The target was cytidine deaminase from Spiroplasma.

Target sequence: MKKEIIFEKLKLLLKNAYVPYSKFPVSCIVFLKDGTEVRGVNVENAAFPSGICAERVALPQVFAMGYNKNDIESLAIMTSSKGFGSPCGMCRQFMSELFDKNVDIEMFNIDKYLGKFTIDDFLPYQFSSKELK

Starting nanobody binder, numbered sequentially along the chain: QVQLQESGGGLVQAGGSLRLSCAASGRSFRDLLVGWFRQAPGKEREFVAAVFVETGATYNADSVKGRFTISRDNAKNTVSLQMNSLKPEDTAVYYCAAEDVRDISTKTWEYWGQGTQVTVSS

Predicted structure:
Amino acid sequence: MKKEIIFEKLKLLLKNAYVPYSKFPVSCIVFLKDGTEVRGVNVENAAFPSGICAERVALPQVFAMGYNKNDIESLAIMTSSKGFGSPCGMCRQFMSELFDKNVDIEMFNIDKYLGKFTIDDFLPYQFSSKELK
Amino acid sequence: QVQLQESGGGLVQAGGSLRLSCAASGRSFRDLLVGWFRQAPGKEREFVAAVFVETGATYNADSVKGRFTISRDNAKNTVSLQMNSLKPEDTAVYYCAAEDVRDISTKTWEYWGQGTQVTVSS
């Protein structure tokens, strides 16, 4: 898919975010290997820990629809930043449970495509199930 | 559900012009990303152009930039492809395709028309 089309889809999706406190919408599209697209936006809460990021809205739907983590091909994220807005630590940990290194994470800001990354780029020494006893 | 019907195909001389039309029915037209693809005999289907109906934002393949213009008509629920300076290489079956970009989930280019033949003679 052309990056310009993905950019426009993400930009349209930003309008649906619930961001009365930060005014910082984020949008996300999960691309599944069968061509299915699953969407998410952030939803804030006055009690900030009760808010949910766009990735954590989109990714659980993949499972609710009957897919599993091996069906995930890539994820595209747009922040409303003019710079590099990366996922927060909680979102990085959430994605690290579901993504191996062959899942592309495509980053966008409000102006342009920023590049293609993997979960190792965001969380190189991640906590994993290997650390549970 | 979206149904798409192409029209406007035909035979035209090289250097000529042709206008394809795609009528969309079923879902709200403004929620669609609508595009044109083409397939020449023995070749893979290729992207030509697309428009986001809500915003009017358009995208063209490099092979047709400056020659083809995609547009939408909200009153008629149609998307058109104006094809100028046509070349024999533009000969193909042209397909209208769409997806609903407002659904919580969708398939990329989920809906397709049946195609219309464009033939450019030298």
């Amino acid at each position: 898919m052309k990056k310009e089309i993905i950019f426009e889809k993400l930009k349209l999706l930003l309008k649906n975010a619930y961001v009365p406190y930060s005014k910082f919408p984020v949008s996300c599209i999960v691309f599944l290997k069968d061509g299915t697209e699953v969407r998410g936006v952030n939803v804030e809460n006055a009690a900030f820990p009760s808010g949910i990021c766009a990735e954590r809205v989109a990714l659980p739907q993949v499972f609710a629809m009957g897919y599993n983590k091996n069906d995930i091909e890539s994820l595209a994220i747009m922040t409303s930043s003019k710079g590099f807005g990366s996922p927060c630590g909680m979102c990085r940990q959430f994605m690290s449970e579901l993504f191996d290194k062959n899942v592309d994470i495509e980053m966008f800001n409000i102006d342009k495509y920023l590049g293609k990354f993997t979960i190792d780029d965001f969380l190189p020494y991640q906590f994993s199930s290997k650390e549970l006893k | 559900q979206v149904q798409l019907q192409e029209s406007g195909g035909g035979l035209v001389q090289a250097g000529g012009s042709l206008r394809l039309s795609c009528a969309a029915s079923g879902r709200s037209f403004r929620d669609l990303l609508v595009g044109w693809f083409r397939q020449a005999p023995g070749k893979e289907r290729e992207f030509v152009a697309a428009v986001f109906v809500e915003t009017g934002a358009t995208y063209n393949a490099d092979s047709v930039k400056g020659r083809f213009t995609i547009s939408r008509d909200n009153a008629k629920n149609t998307v058109s492809l104006q094809m100028n300076s046509l070349k024999p290489e533009d000969t193909a079956v042209y397909y209208c395709a769409a997806e609903d970009v407002r659904d919580i989930s969708t398939k990329t280019w989920e809906y397709w028309g049946q195609g219309t033949q464009v033939t450019v003679s030298s």

None of these binders was made or assayed; all structures and binding effects are predictions.

T108G, within CDR3 of the binder, was predicted to disfavor binding relative to the starting design. Thr108 had rested against target Met1, paired its backbone with that of Gly35 and hydrogen-bonded to Glu37. The glycine variant could not be placed reliably on the target, perhaps because it both lost the side-chain contacts and loosened the loop.

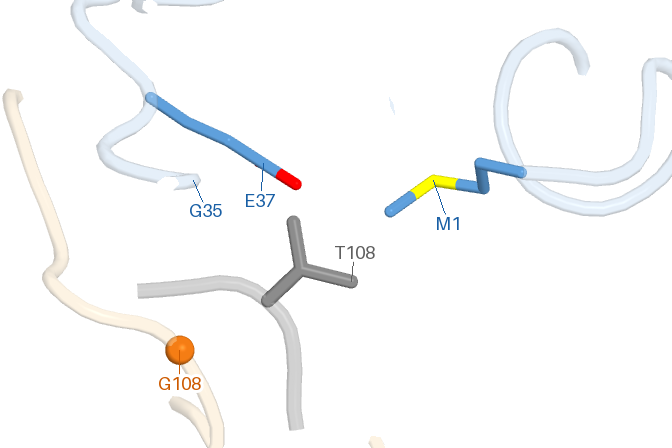
T108G near target Met1, Gly35 and Glu37, with the old side chain in gray, the new residue in orange and target residues in blue. Dashes in these pictures mark polar contacts in a single prediction; a bond that most other predictions lack is treated as absent in the text.

Our calculations indicated that S105V favored complex formation. Like the serine, this CDR3 valine lay against target Val38 and Met65, and its branched, nonpolar side chain probably suited that hydrophobic patch better than a hydroxyl did. Binder Ile104 also gained contact with target Arg39, and binder Lys107 with target Gly35. This variant became the running best.

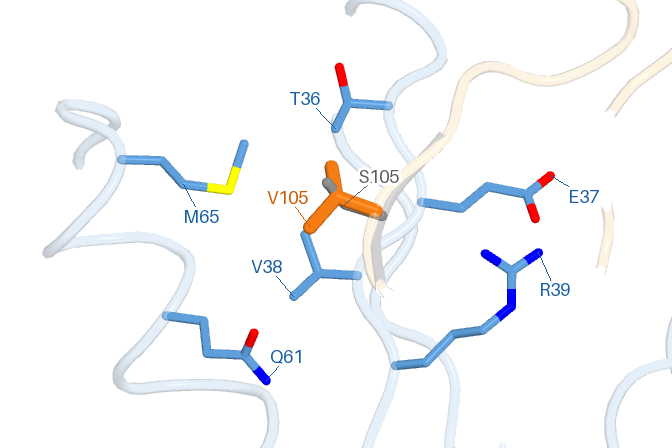
S105V beside target Val38 and Met65.

Our model suggested that T106Y severely hindered recognition of the target. In CDR3, Thr106 had paired backbone to backbone with Glu37 of a target strand, while touching both Glu37 and Arg39. No dependable complex emerged with tyrosine, whose ring may have been too bulky to permit this pairing.

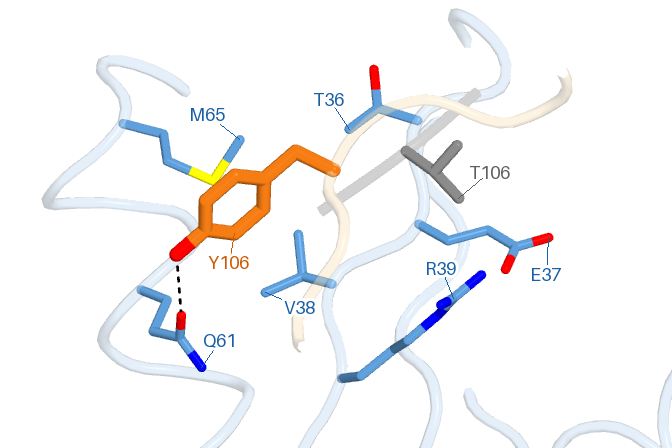
T106Y with target Glu37, Val38 and Arg39.

For the A50S variant, the predicted affinity held steady. Alanine and serine alike only grazed target Ile5 from CDR2, so the hydroxyl apparently had little to act on. Elsewhere, binder Tyr59 reached target Lys2, while binder Phe52, Thr55 and Lys107 lost their respective contacts with target Leu12, Glu8 and Gly35. The mutation was not retained.

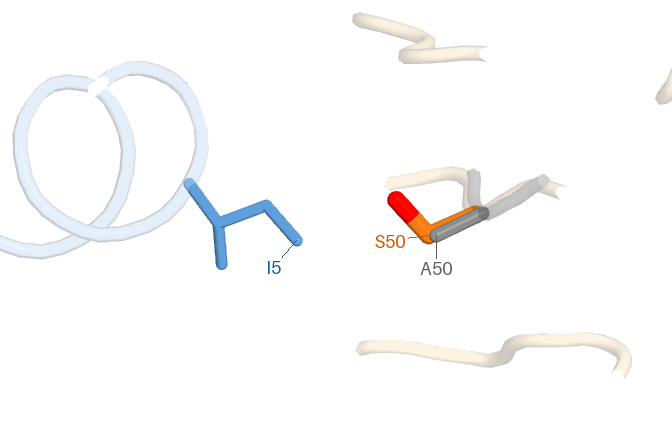
A50S near target Ile5.

The model output for L33F was impaired binding. Leu33 of CDR1 had only brushed Ile5 and Lys9 on a target helix, whereas phenylalanine packed against both. Binder Glu54 gained a salt bridge to target Lys15, and the CDR3 backbone gained hydrogen bonds to target Arg39. However, binder Phe47, Val101 and Ile104 lost their packing against target Ile5, Lys9 and Arg39, respectively, suggesting that the ring displaced useful contacts.

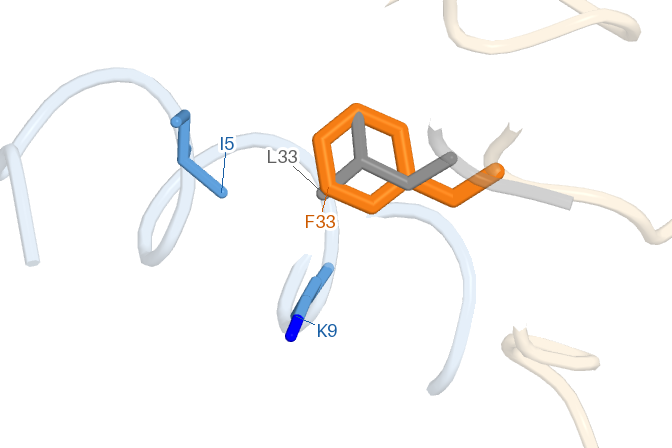
L33F with target Ile5 and Lys9.

T55Y, within CDR2, was predicted to disfavor binding. The threonine's hydrogen bond to target Glu8 gave way to tyrosine packing against target Leu12. A small polar residue seemed better matched to this part of the helix than a large aromatic one.

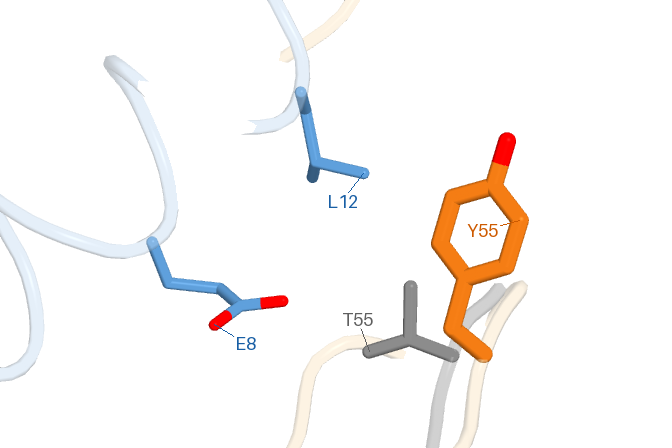
T55Y with target Glu8 and Leu12.

Our calculations indicated that F52R strongly disfavored complex formation. Phe52 of CDR2 had lain across Ile5, Glu8, Lys9 and Leu12 of the target helix. Arginine yielded no trustworthy binding geometry, plausibly because it replaced a flat hydrophobic surface with a flexible side chain whose charge would repel Lys9.

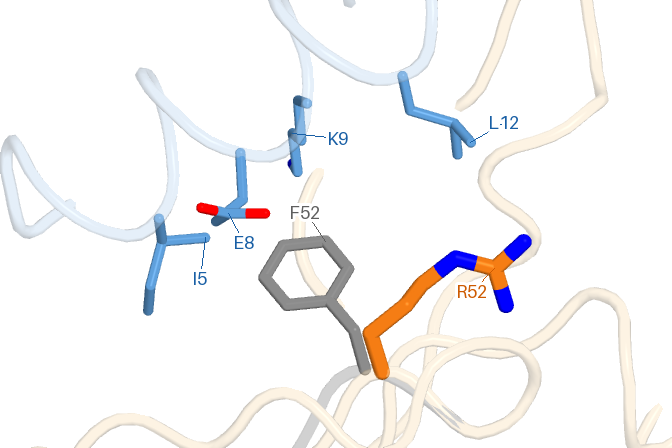
F52R with target Ile5, Glu8, Lys9 and Leu12.

Our model suggested that E99R greatly hindered recognition. Glu99 of CDR3 had formed a salt bridge with target Lys9, despite lying near the like charge of target Glu37. With the charge reversed, the binder's position became uncertain. The bridge therefore probably mattered more than any repulsion from Glu37.

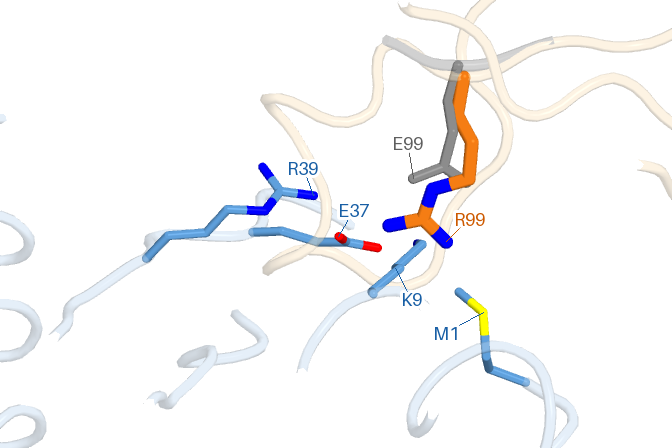
E99R, superimposed on the earlier design's pose, with target Lys9, Glu37 and Arg39.

For the Y59W variant, the computed affinity declined. Tyr59 of CDR2 had packed against target Glu4 and Ile5 and hydrogen-bonded to Glu8. Tryptophan touched the same residues but lacked the hydrogen bond, and its larger ring apparently did not compensate.

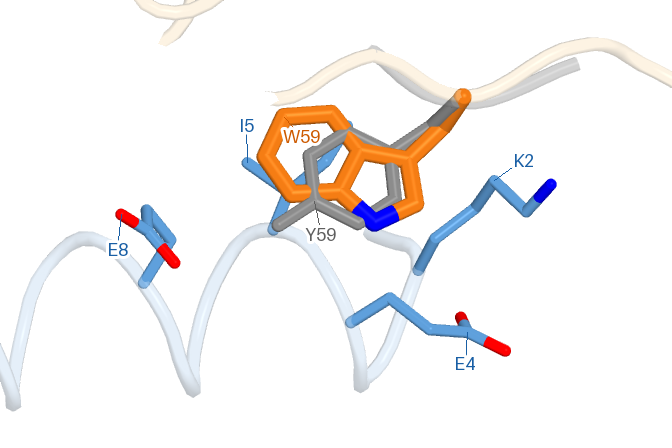
Y59W beside target Glu4, Ile5 and Glu8.

For T106I, the model predicted impaired binding. Isoleucine preserved the backbone pairing with target Glu37 and the packing against Glu37 and Arg39, and the backbone of binder Val101 gained a hydrogen bond to Arg39. These contacts did not explain the decline, although threonine's hydroxyl may be better suited to such charged neighbors.

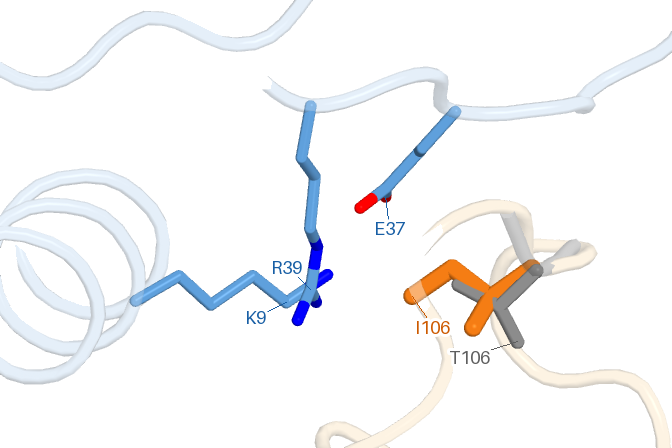
T106I with target Lys9, Glu37 and Arg39.

L33M, within CDR1, had a neutral influence on predicted binding. Methionine made firmer contact with target Ile5 but no longer brushed Lys9. The backbones of binder Asp100 and Val101 gained hydrogen bonds to target Arg39, and binder Lys107 bonded to the backbone of target Asp34. As with phenylalanine, closer packing here brought no benefit, and leucine was kept.

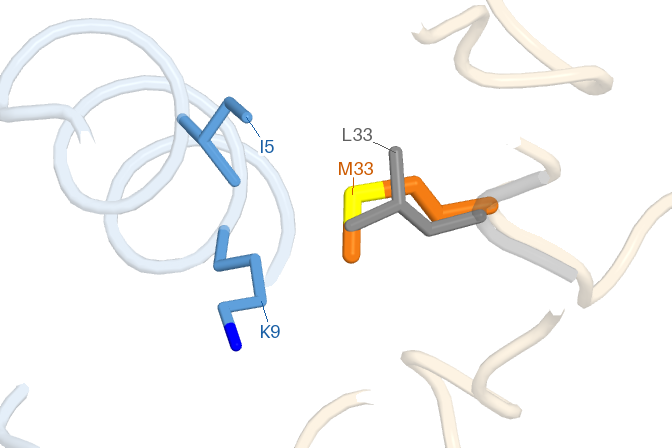
L33M near target Ile5 and Lys9.

Our calculations indicated that E99Y strongly disfavored complex formation. Tyrosine could not supply the salt bridge to target Lys9, and no reliable arrangement of the two proteins was found. Since both a neutral and a positive replacement fared badly, the negative charge was probably important, though both were also bulkier than glutamate.

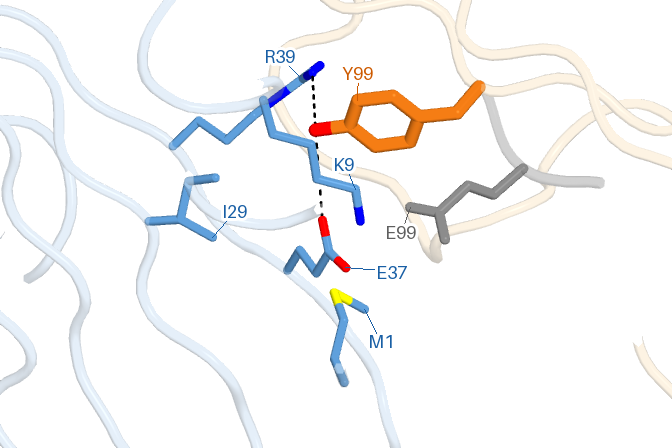
E99Y with target Lys9, Glu37 and Arg39.

Our model suggested that T106E severely hindered recognition. The backbone bond to target Glu37 survived, but the packing against Glu37 and Arg39 disappeared. Binder Val101, Ile104 and Lys107 also lost packing contacts, although the Asp100 and Val101 backbones gained bonds to target Arg39. Repulsion from Glu37 may have contributed, and an aromatic, an aliphatic and an acidic residue had now all fallen short of the small, polar threonine.

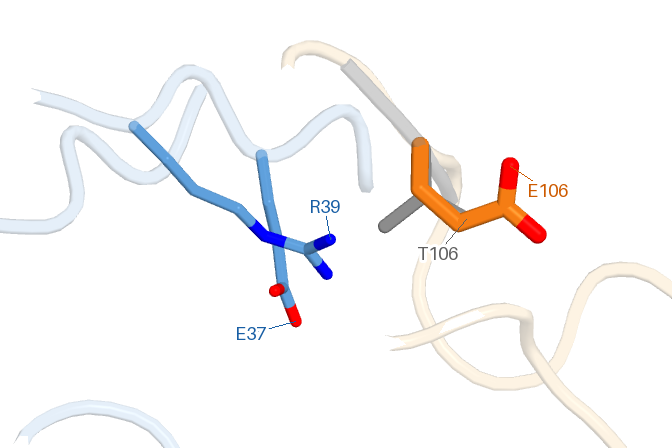
T106E beside target Glu37 and Arg39.

For the R102F variant, the predicted affinity improved. Arg102 of CDR3 had scarcely reached target Leu12, whereas phenylalanine settled against it, as did binder Val101. The backbones of binder Asp100 and Val101 also bonded to target Arg39. In exchange, binder Ile104 lost its packing against Arg39, and target Gly35 lost its contact with binder Lys107 and a hydrogen bond from the Thr108 side chain. Covering the hydrophobic leucine, and perhaps removing a positive charge near Arg39, presumably outweighed these losses. S105V+R102F became the running best.

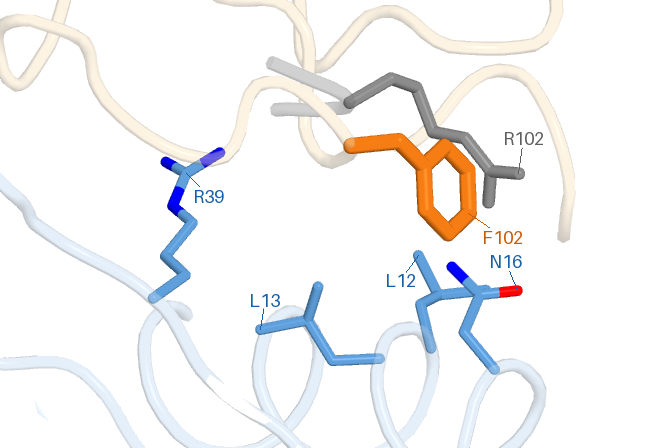
R102F with target Leu12, Leu13, Asn16 and Arg39.

The model output for D103Q was impaired binding. Either residue at this CDR3 position bonded to target Arg39 through its backbone. Binder Val101 lost contact with target Leu12, binder Phe47 shifted from target Met1 to Lys2, and binder Thr108 gained contact with Met1. Removing a negative charge near Arg39 may have mattered, but the residue's own contacts offered no explanation.

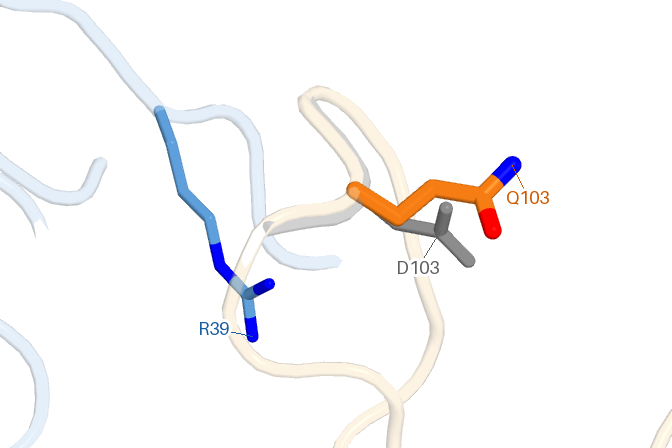
D103Q beside target Arg39.

T108V, within CDR3, was predicted to disfavor binding. Valine kept the backbone pairing with target Gly35 and the packing against Glu37, but lost the hydrogen bond to that glutamate. Binder Phe47 also parted from target Ile5. Because valine closely resembles threonine in shape, the result pointed to the hydroxyl, which glycine had also lacked.

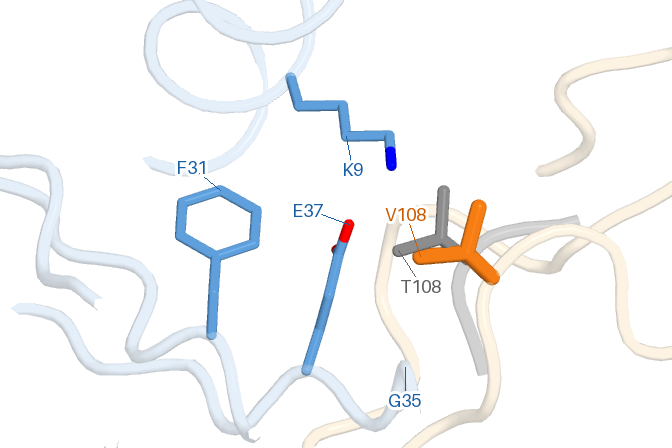
T108V with target Gly35 and Glu37.

Our calculations indicated that D100R strongly disfavored complex formation. The backbone hydrogen bond from this CDR3 position to target Arg39 persisted, and binder Thr106 gained packing against target Glu37. However, binder Val101 lost contact with target Lys9, and binder Lys107 lost its salt bridge and hydrogen bond to target Asp34. As neither side chain at position 100 touched the target, the effect was probably indirect, through loop shape or overall charge.

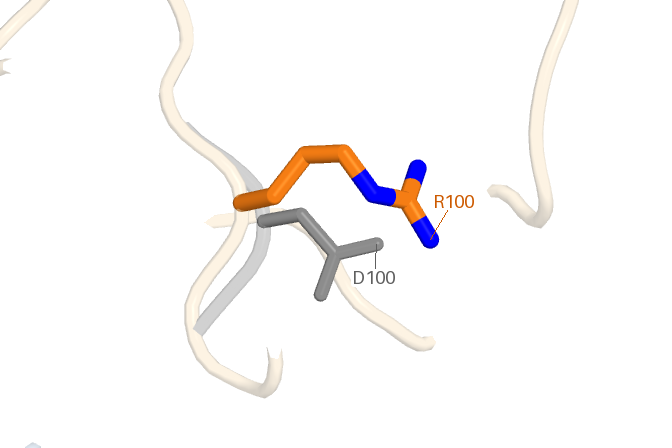
D100R, with no target residue near enough to be drawn.

Our model suggested that K107R left recognition essentially unaffected. The CDR3 arginine kept the hydrogen bond to the backbone of target Asp34 but not the lysine's salt bridge, implying that this bridge contributed little. The mutation was not carried forward.

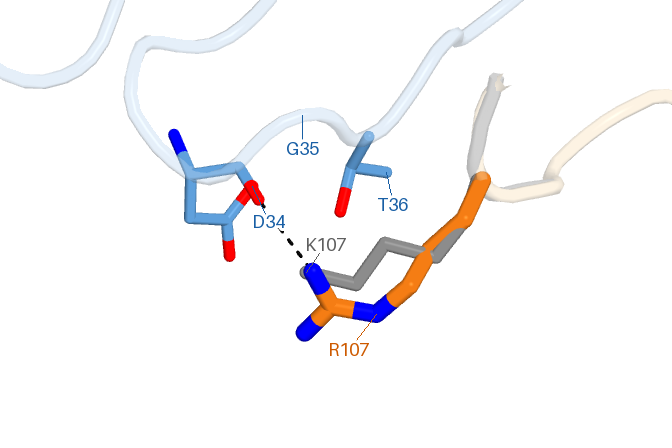
K107R with target Asp34, Gly35 and Thr36.

The best design overall was S105V+R102F. It was predicted to bind far better than the starting nanobody, and its interface was modelled with moderate confidence.

Final sequence: QVQLQESGGGLVQAGGSLRLSCAASGRSFRDLLVGWFRQAPGKEREFVAAVFVETGATYNADSVKGRFTISRDNAKNTVSLQMNSLKPEDTAVYYCAAEDVFDIVTKTWEYWGQGTQVTVSS

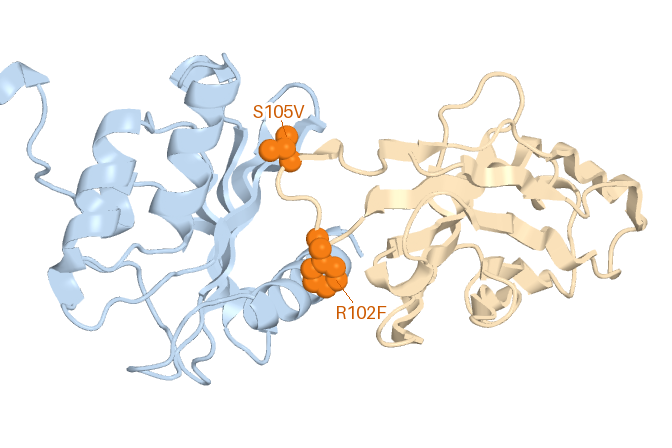
The final complex, with the target in pale blue, the binder in pale orange and the side chains introduced by S105V+R102F as orange spheres.

Taken together, the predictions favored a binder that engaged both a helix and a strand of the target. On the helix, they favored an aromatic ring at binder position 52 spanning target Ile5 to Leu12, a second ring at 102 against Leu12, and an acidic residue at 99, which in the final complex bridged target Lys9 and Arg39. Binder Thr55 and Tyr59 were preferred to the larger aromatics tried. Along target Gly35 to Arg39, the backbones of binder residues 104, 106 and 108 provided the pairing. Here the predictions favored a small hydrophobic side chain at 105 for target Val38 and Met65, and threonine at 106 and 108 beside target Glu37.

The largest predicted penalties came from arginine at binder positions 52, 99 or 100, tyrosine at 99 or 106, and glutamate at 106. The predictions also argued against removing the hydroxyl at 108, exchanging the acid at 103 for glutamine, or placing a ring at 33. They favored added hydrophobicity where a polar side chain had faced a nonpolar patch, with the acidic residues and threonines of CDR3 left in place.